# Mutating a minibinder against a DUF1569 protein

The target, a DUF1569 domain-containing protein from Planctomycetota: MPVNTKTCLRRKIEYTSLDELVADAERLVAADAPTTGNWSKGQILDHVASVMEMTIDGFPMNVNWFVRFISRNVMFERFLKNGMPSGFKPSKSVAQKIMPKETDVLPALAHLRTAVERLKQLDHHVDHAFFGDLTADQARAINRRHAELHMSFIAES

The starting binder, 64 residues forming three helices: QSEPEEEVMEFLERFSEDDDEDIEEILEEAVRFVEKEAKKGRISPEEAYVLLRVLYALINRLRR

Here is the predicted structure of the unmutated complex.
């Protein structure tokens, strides 16, 4: 049964660095922490890692220009300052392109470590599907906010 | 023209179903942004017209 992501229990998280994200993921995996949302722990970790890589390498879809305009000029700064909204659920076609595939927890954690290292080393501007042209620091910051959203569905034990 | 409105509305409606953000507030902030940039000359009158028309159509749809 799907869980309503707006109303389910979730942690409040603010990462100040990508290293904090990795440390949190390693702790929760070691503790075999349960999830409260619709995704398994492996799916959460792999999705976060994959979006970091898509931020660097390009997303597998085009986003309507007006959606990008609003996302970049109105929503981006709000998300950086206040965090990304809970319960985000993309359109079916977008979801299919970015949903994590079957992933065991340990390979997903390894993937996250690799993606984090790539993102830490990023030294050029990227073209984000939703937020347009981003500096390396902006790309890191928005991915921290994105990770906070999804990691919030892994409970503390 | 109406095609951009429908795509934007679909996107924003997913936000309103699954997050805590006030979509009307977001759209009103976008209106203020477009007006500010147009006054500074960073958005042409033609670009501003298109953007504002879509934004107000969306706001009116939300207010019913």
């Amino acid at each position: 049964m799907p869980v309503n992501t707006k109303t389910c229990l979730r942690r409040k998280i603010e990462y100040t660095s990508l290293d904090e994200l990795v440390a949190d993921a390693e702790r929760l995996v070691a503790a075999d922490a349960p999830t409260t949302g619709n995704w398994s722990k492996g799916q959460i970790l792999d999705h976060v890692a994959s979006v970091m890589e898509m931020t660097i390498d390009g997303f597998p879809m085009n986003v309507n220009w007006f959606v990008r305009f609003i996302s970049r000029n109105v929503m981006f700064e709000r998300f950086l300052k206040n965090g990304m909204p809970s319960g985000f659920k993309p359109s079916k076609s977008v979801a299919q392109k970015i949903m994590p595939k079957e992933t065991d927890v340990l390979p997903a954690l390894a993937h996250l470590r690799t993606a984090v290292e790539r993102l830490k080393q990023l030294d050029h501007h990227v073209d984000h599907a939703f937020f347009g042209d981003l500096t390396a620091d902006q790309a890191r910051a928005i991915n921290r906010r994105h990770a906070e959203l999804h990691m919030s569905f892994i409970a503390e034990s | 023209q109406s095609e951009p409105e429908e795509e934007v509305m679909e996107f924003l409606e997913r936000f309103s179903e699954d997050d805590d953000e006030d979509i009307e507030e977001i759209l009103e902030e976008a209106v203020r942004f477009v007006e500010k940039e147009a006054k500074k000359g960073r958005i042409s009158p033609e670009e501003a017209y298109v953007l504002l028309r879509v934004l107000y159509a969306l706001i009116n749809r939300l207010r019913r």

The target site is a hydrophobic helical surface including Trp65, Phe66, Phe69, Val74 and Met75, with positive charges at Lys6, Arg78 and Lys89. All structures and binding outcomes here are computed predictions rather than measurements. Each variant is made from the working design, the best so far, and only improvements carry forward.

## E7G, F11N, D18E

Q: Would predictions prefer the E7G/F11N/D18E variant over the starting design?

A: No, the start is predicted to bind better. Its Glu7 hydrogen-bonds to target Asn64, Phe11 rests against target Val67 and Met75, and Asp18 only grazes the surface. The variant cannot be placed reliably; lost packing and a glycine-loosened first helix are plausible causes.

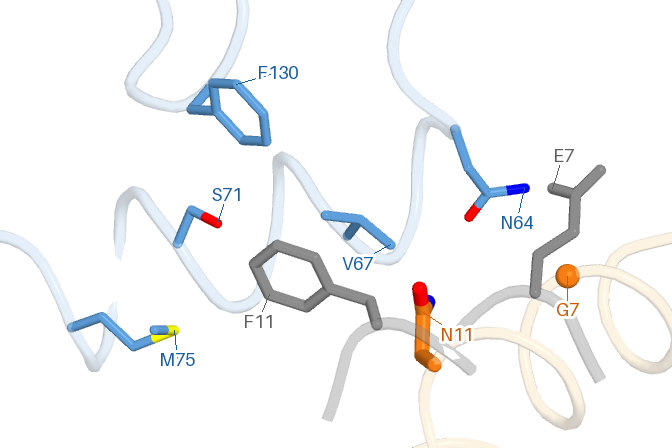
F11N and E7G overlaid on the earlier pose, with old side chains gray, new ones orange, and target residues including Asn64, Val67 and Met75 blue. In every panel, a dashed line is a polar contact in that particular model; the text goes by what most predictions agree on, which may be fewer bonds.

## E13K, E17G, K36R

Q: Would E13K/E17G/K36R change predicted binding?

A: Yes, it strengthens, and all three are kept. Binder positions 13 and 36 make no lasting contact, while Gly17 preserves a backbone hydrogen bond to target Lys6. Binder Arg14 gains a backbone bond to target Lys89, and Asp22 a salt bridge to target Arg78. Glycine may let the loop settle, but its effect is not isolated.

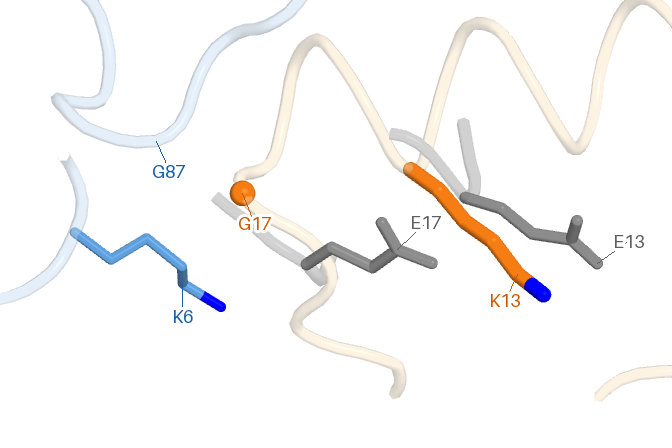
E17G and E13K, with target Lys6 and Gly87.

## V50L

Q: Is V50L expected to make the binder stickier?

A: No, predicted binding is about unchanged, so Val50 stays. Neither side chain steadily reaches the target from helix 3, and binder Glu7 loses its packing against target Asn64 at little apparent cost.

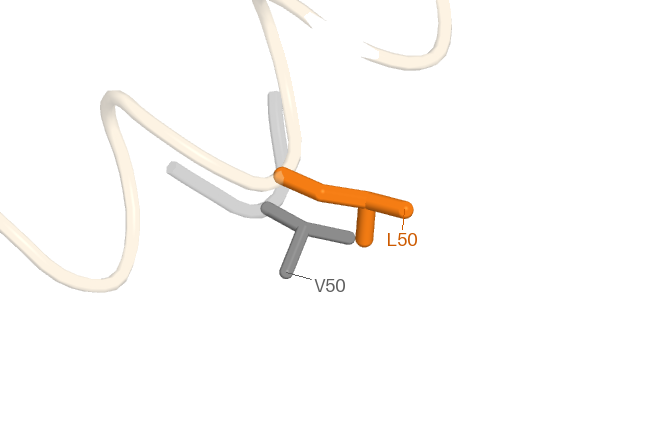
V50L, with no target residue near enough to show.

## R14E, L55A

Q: Can the R14E/L55A variant out-bind the working design in prediction?

A: Yes, it can, and it takes over. Binder Glu14 still lies along target Lys89, Pro90 and Ser91, where negative charge may suit the lysine, though a hydrogen bond to Pro90 disappears. Ala55 largely withdraws from target Phe66, while binder Leu27 reaches that ring and Val50 meets target Trp65. Binder Asp22 loses its salt bridge. Either mutation could be responsible.

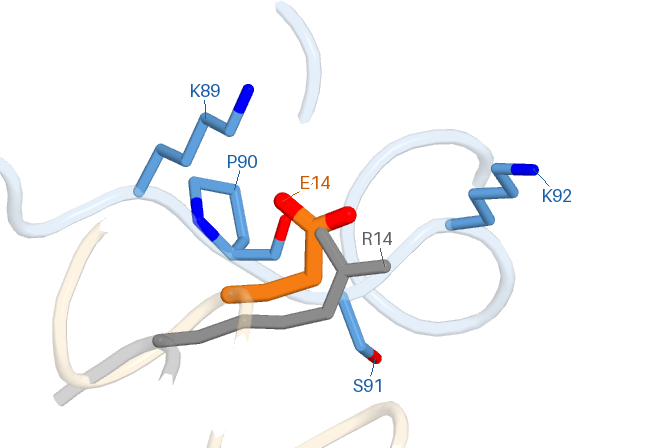
R14E beside target Lys89 through Lys92.

## D18Y

Q: Would predictions prefer the D18Y variant for engaging the target?

A: Yes, it is modelled to bind better and is kept. The binder's loop aspartate has no steady partner, whereas tyrosine lies against target Pro85. Aromatic rings pack well against proline, which probably explains the gain.

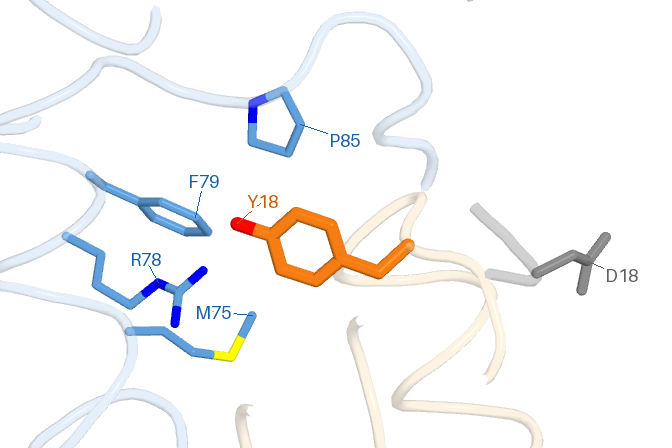
D18Y among target Met75, Arg78, Phe79 and Pro85.

## F15M, G17E, L58V

Q: Would F15M/G17E/L58V alter predicted binding?

A: Yes, it becomes far weaker, with no dependable placement on the target. In the working design, Phe15 nestles among target Met75, Phe79, Phe88 and Phe130, Gly17 skims the surface, and Leu58 meets target Phe66. Removing the ring, restricting the loop and shortening the leucine could each contribute.

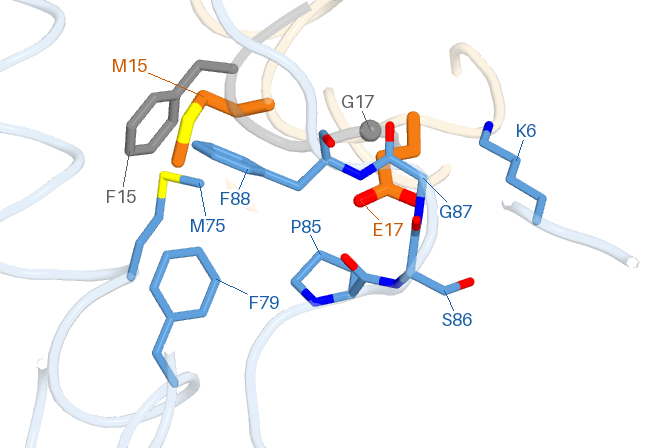
F15M and G17E overlaid on the earlier pose, near target Lys6, Met75, Phe79 and Phe88.

## P4V, E24I, L51R

Q: Is P4V/E24I/L51R expected to make the binder stickier?

A: Yes, it is predicted to be stickier, and all three carry forward. Binder Val4 newly touches target Trp65, and Leu12 reaches target Ile70. Binder Arg51 gives up target Phe66 but retains Trp65 and Phe69, whose rings may welcome its positive charge. Position 24 has no steady contact either way. Individual contributions remain unresolved.

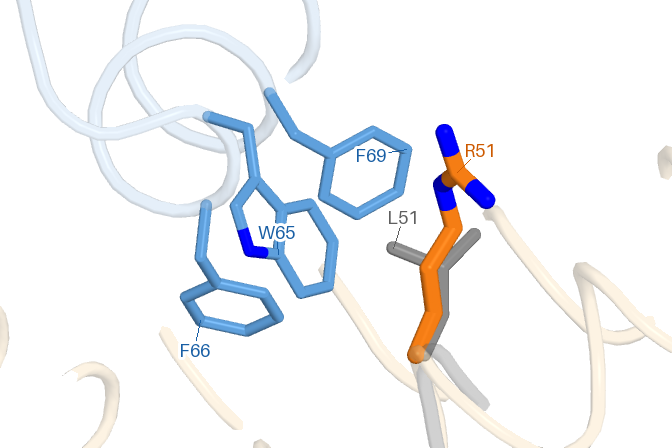
L51R beside target Trp65, Phe66 and Phe69.

## E7A

Q: Can the E7A variant be expected to out-bind the working design?

A: No, it ties in prediction, so Glu7 stays. Alanine trades a hydrogen bond to target Asn64 for packing against Trp65 and Phe66. The binder shifts, its Glu3, Glu10 and Phe11 gaining contacts as Val4 and Val8 lose theirs. These exchanges seem to cancel.

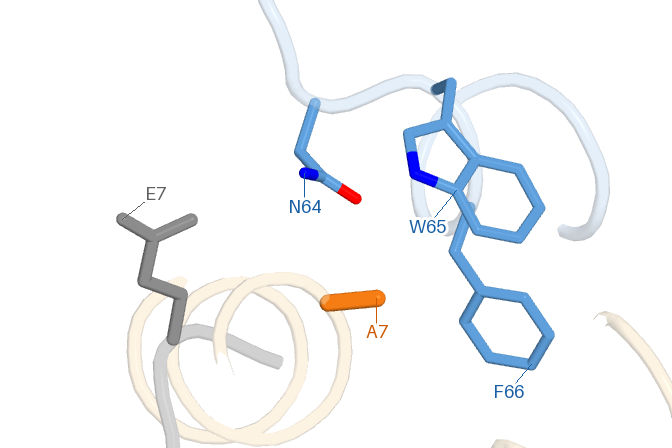
E7A beside target Asn64, Trp65 and Phe66.

## V8E, A55E

Q: Would predictions prefer the V8E/A55E variant?

A: No, the working design is predicted to bind far better. Its Val8 covers target Phe66 and Val67, while Ala55 only brushes Phe66. Both new glutamates press against that ring, probably paying heavily to shed water without an opposite charge to compensate.

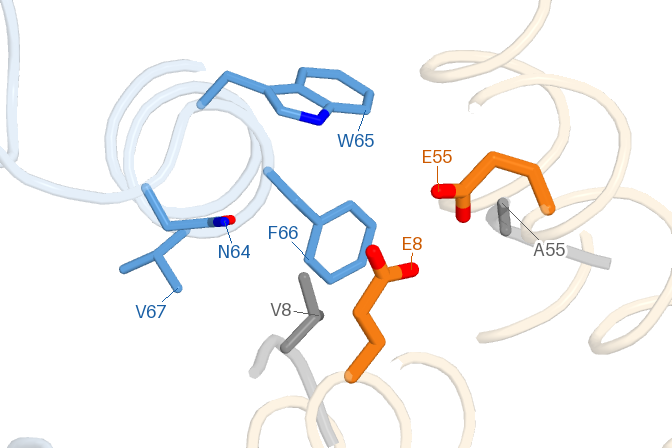
V8E and A55E around target Asn64 through Val67.

## I26W

Q: Would I26W make any difference to modelled binding?

A: Yes, it becomes much weaker. From helix 2, tryptophan touches target Val74, Met75 and Arg78 just as isoleucine does, but the binder shifts and its Val4 and Val8 lose their contacts. The larger ring seems too bulky here.

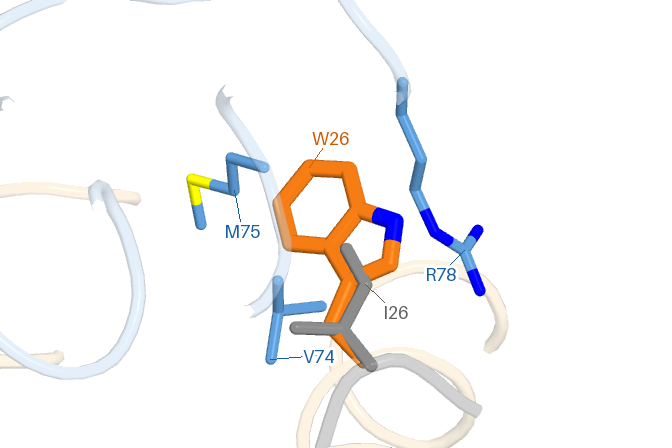
I26W against target Val74, Met75 and Arg78.

## E25L, F33E

Q: Is E25L/F33E expected to make the binder stickier?

A: No, it is predicted to be far less sticky. Binder Leu25 forfeits a salt bridge to target Arg78. Replacing Phe33, which rests on target Phe69 and Asn73, puts an acid against target Trp65 and Phe69, and the pose moves. Both changes look chemically costly, though their effects are not separated.

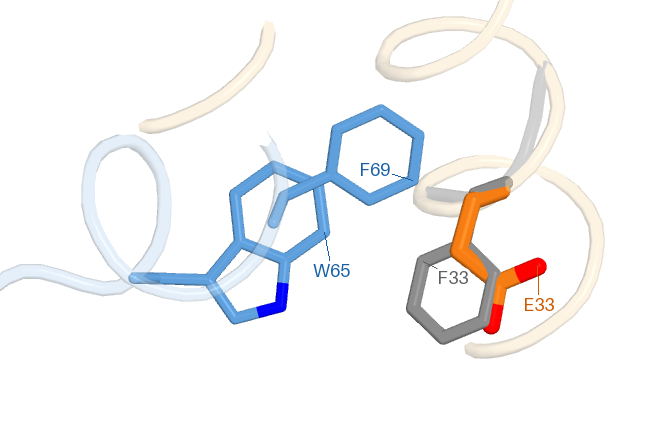
F33E beside target Trp65 and Phe69.

## F15Y, E29A, A30G

Q: Can the F15Y/E29A/A30G variant out-bind the working design in prediction?

A: No, it falls far short, and its pose is uncertain. The working design's Phe15 now lies along target Lys89 to Ser91, Glu29 touches target Val74 and pairs with Arg78, and Ala30 makes only glancing contact. Losing the salt bridge, loosening helix 2 with glycine or adding the hydroxyl might be responsible.

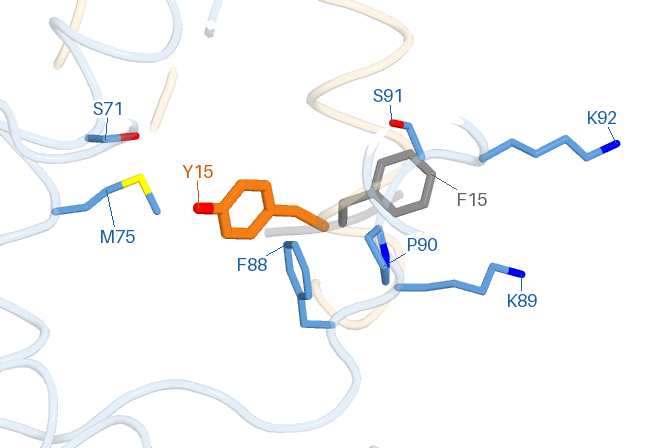
F15Y near target Met75 and Phe88 through Lys92.

## L27I

Q: Would predictions prefer the L27I variant?

A: No, the working design is modelled to bind far better. Binder Leu27 reaches target Phe66, while isoleucine makes no stable contact. Branching nearer the backbone may spoil the fit, although this contact alone hardly explains so large a drop.

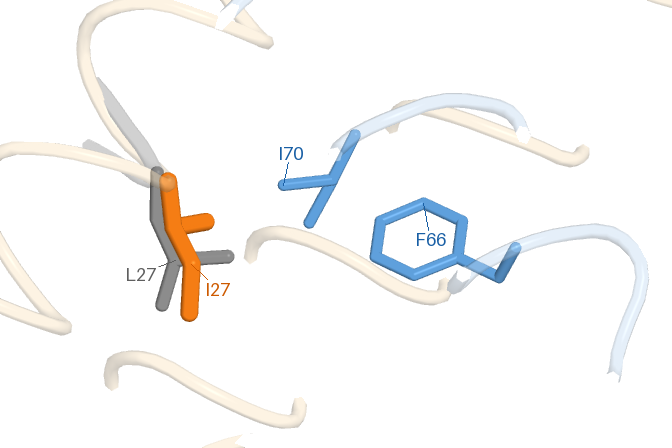
L27I near target Phe66 and Ile70.

## Q1D, E7A, I43M

Q: Would Q1D/E7A/I43M change computed binding?

A: Yes, it strengthens, and this becomes the working design. Binder Ala7 again swaps target Asn64 for Trp65 and Phe66 as the pose shifts. Loop residue Met43 reaches target Phe69, which isoleucine does not, while position 1 stays free. Since E7A alone ties, the flexible methionine is a plausible contributor, perhaps together with the others.

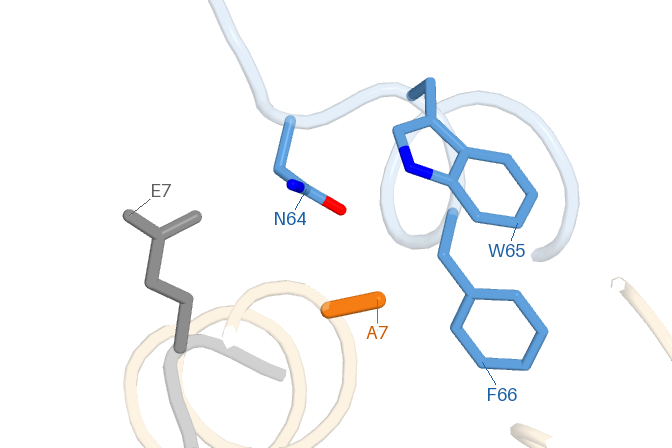
E7A with target Asn64, Trp65 and Phe66, the old binder overlaid on the new pose.

## A30V

Q: Is A30V expected to make the binder stickier?

A: No, it is predicted to be less sticky. Valine presses against target Ile70 and Val74, which alanine merely grazes. However, binder Phe15 trades target Ile70 for Val67, and binder Lys13 and Glu14 lose contacts with target Ser91. Extra bulk on helix 2 may displace helix 1.

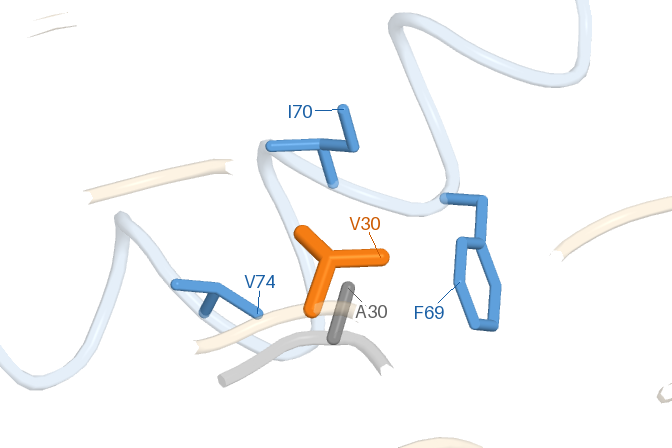
A30V beside target Phe69, Ile70 and Val74.

## E25W, R51D, L58W

Q: Can the E25W/R51D/L58W variant be expected to out-bind the working design?

A: No, predicted binding falls far short. Binder Trp25 touches target Arg78 without the salt bridge, Asp51 keeps target Phe69 but loses Trp65, and Trp58 loses target Phe66. Acid beside aromatic rings may again be costly, but any of the three could matter.

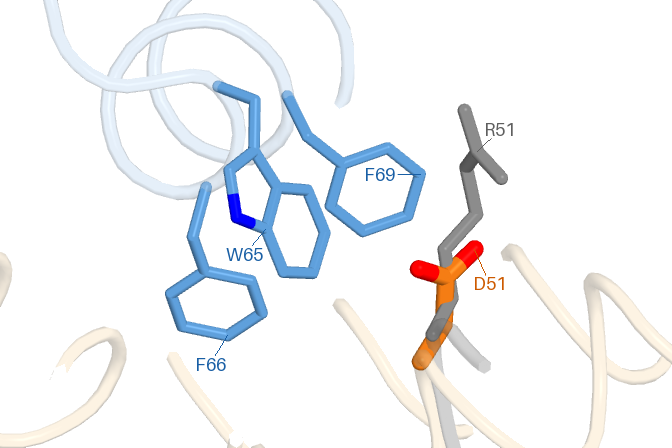
R51D beside target Trp65, Phe66 and Phe69.

## E6S, F15Y, E25S

Q: Would predictions prefer the E6S/F15Y/E25S variant over the working design?

A: No; neither is predicted to bind better, so nothing changes. Binder Tyr15 keeps target Met75 and hydrogen-bonds to Ser71, giving up Ile70 and Phe88. Ser25 loses the bridge to target Arg78, and position 6 remains peripheral. The changes may offset one another or each be mild.

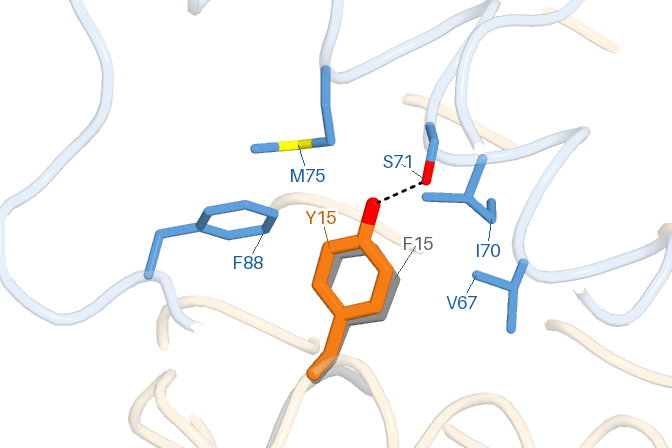
F15Y among target Ile70, Ser71, Met75 and Phe88.

## What this target wants

The best design is the Q1D/E7A/I43M variant, which also inherits P4V, E13K, R14E, E17G, D18Y, E24I, K36R, L51R and L55A. It has a confidently modelled interface and is predicted to bind far better than the start.

Its sequence: DSEVEEAVMEFLKEFSGYDDEDIIEILEEAVRFVEREAKKGRMSPEEAYVRLRVAYALINRLRR

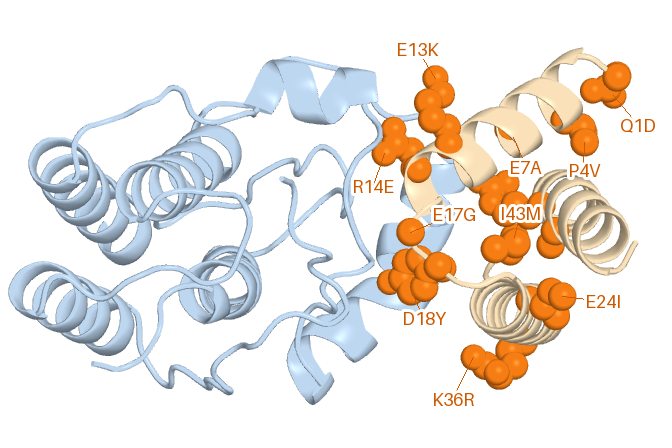
The final complex, with target pale blue, binder pale orange and mutated side chains as orange spheres.

The predictions favor fitted, mostly nonpolar cover for target Trp65, Phe66 and Phe69, supplied by binder Ala7, Phe11, Leu27, Phe33, Met43 and Leu58, alongside the long Arg51. Around target Met75 and Phe88, they favor aromatic rings at binder positions 15 and 18; D18Y is the only improvement isolated to one mutation.

Acids appear best placed against polar partners: binder Glu14 by target Ser91, and Glu25 and Glu29 by target Arg78, although one variant loses the Glu25 bridge and still ties. The backbone of binder Gly17 meets target Lys6.

The predictions disfavor extra bulk at binder Ile26 and Ala30, isoleucine at 27, and variants that bring acids against the target's aromatic rings from positions 8, 33, 51 or 55.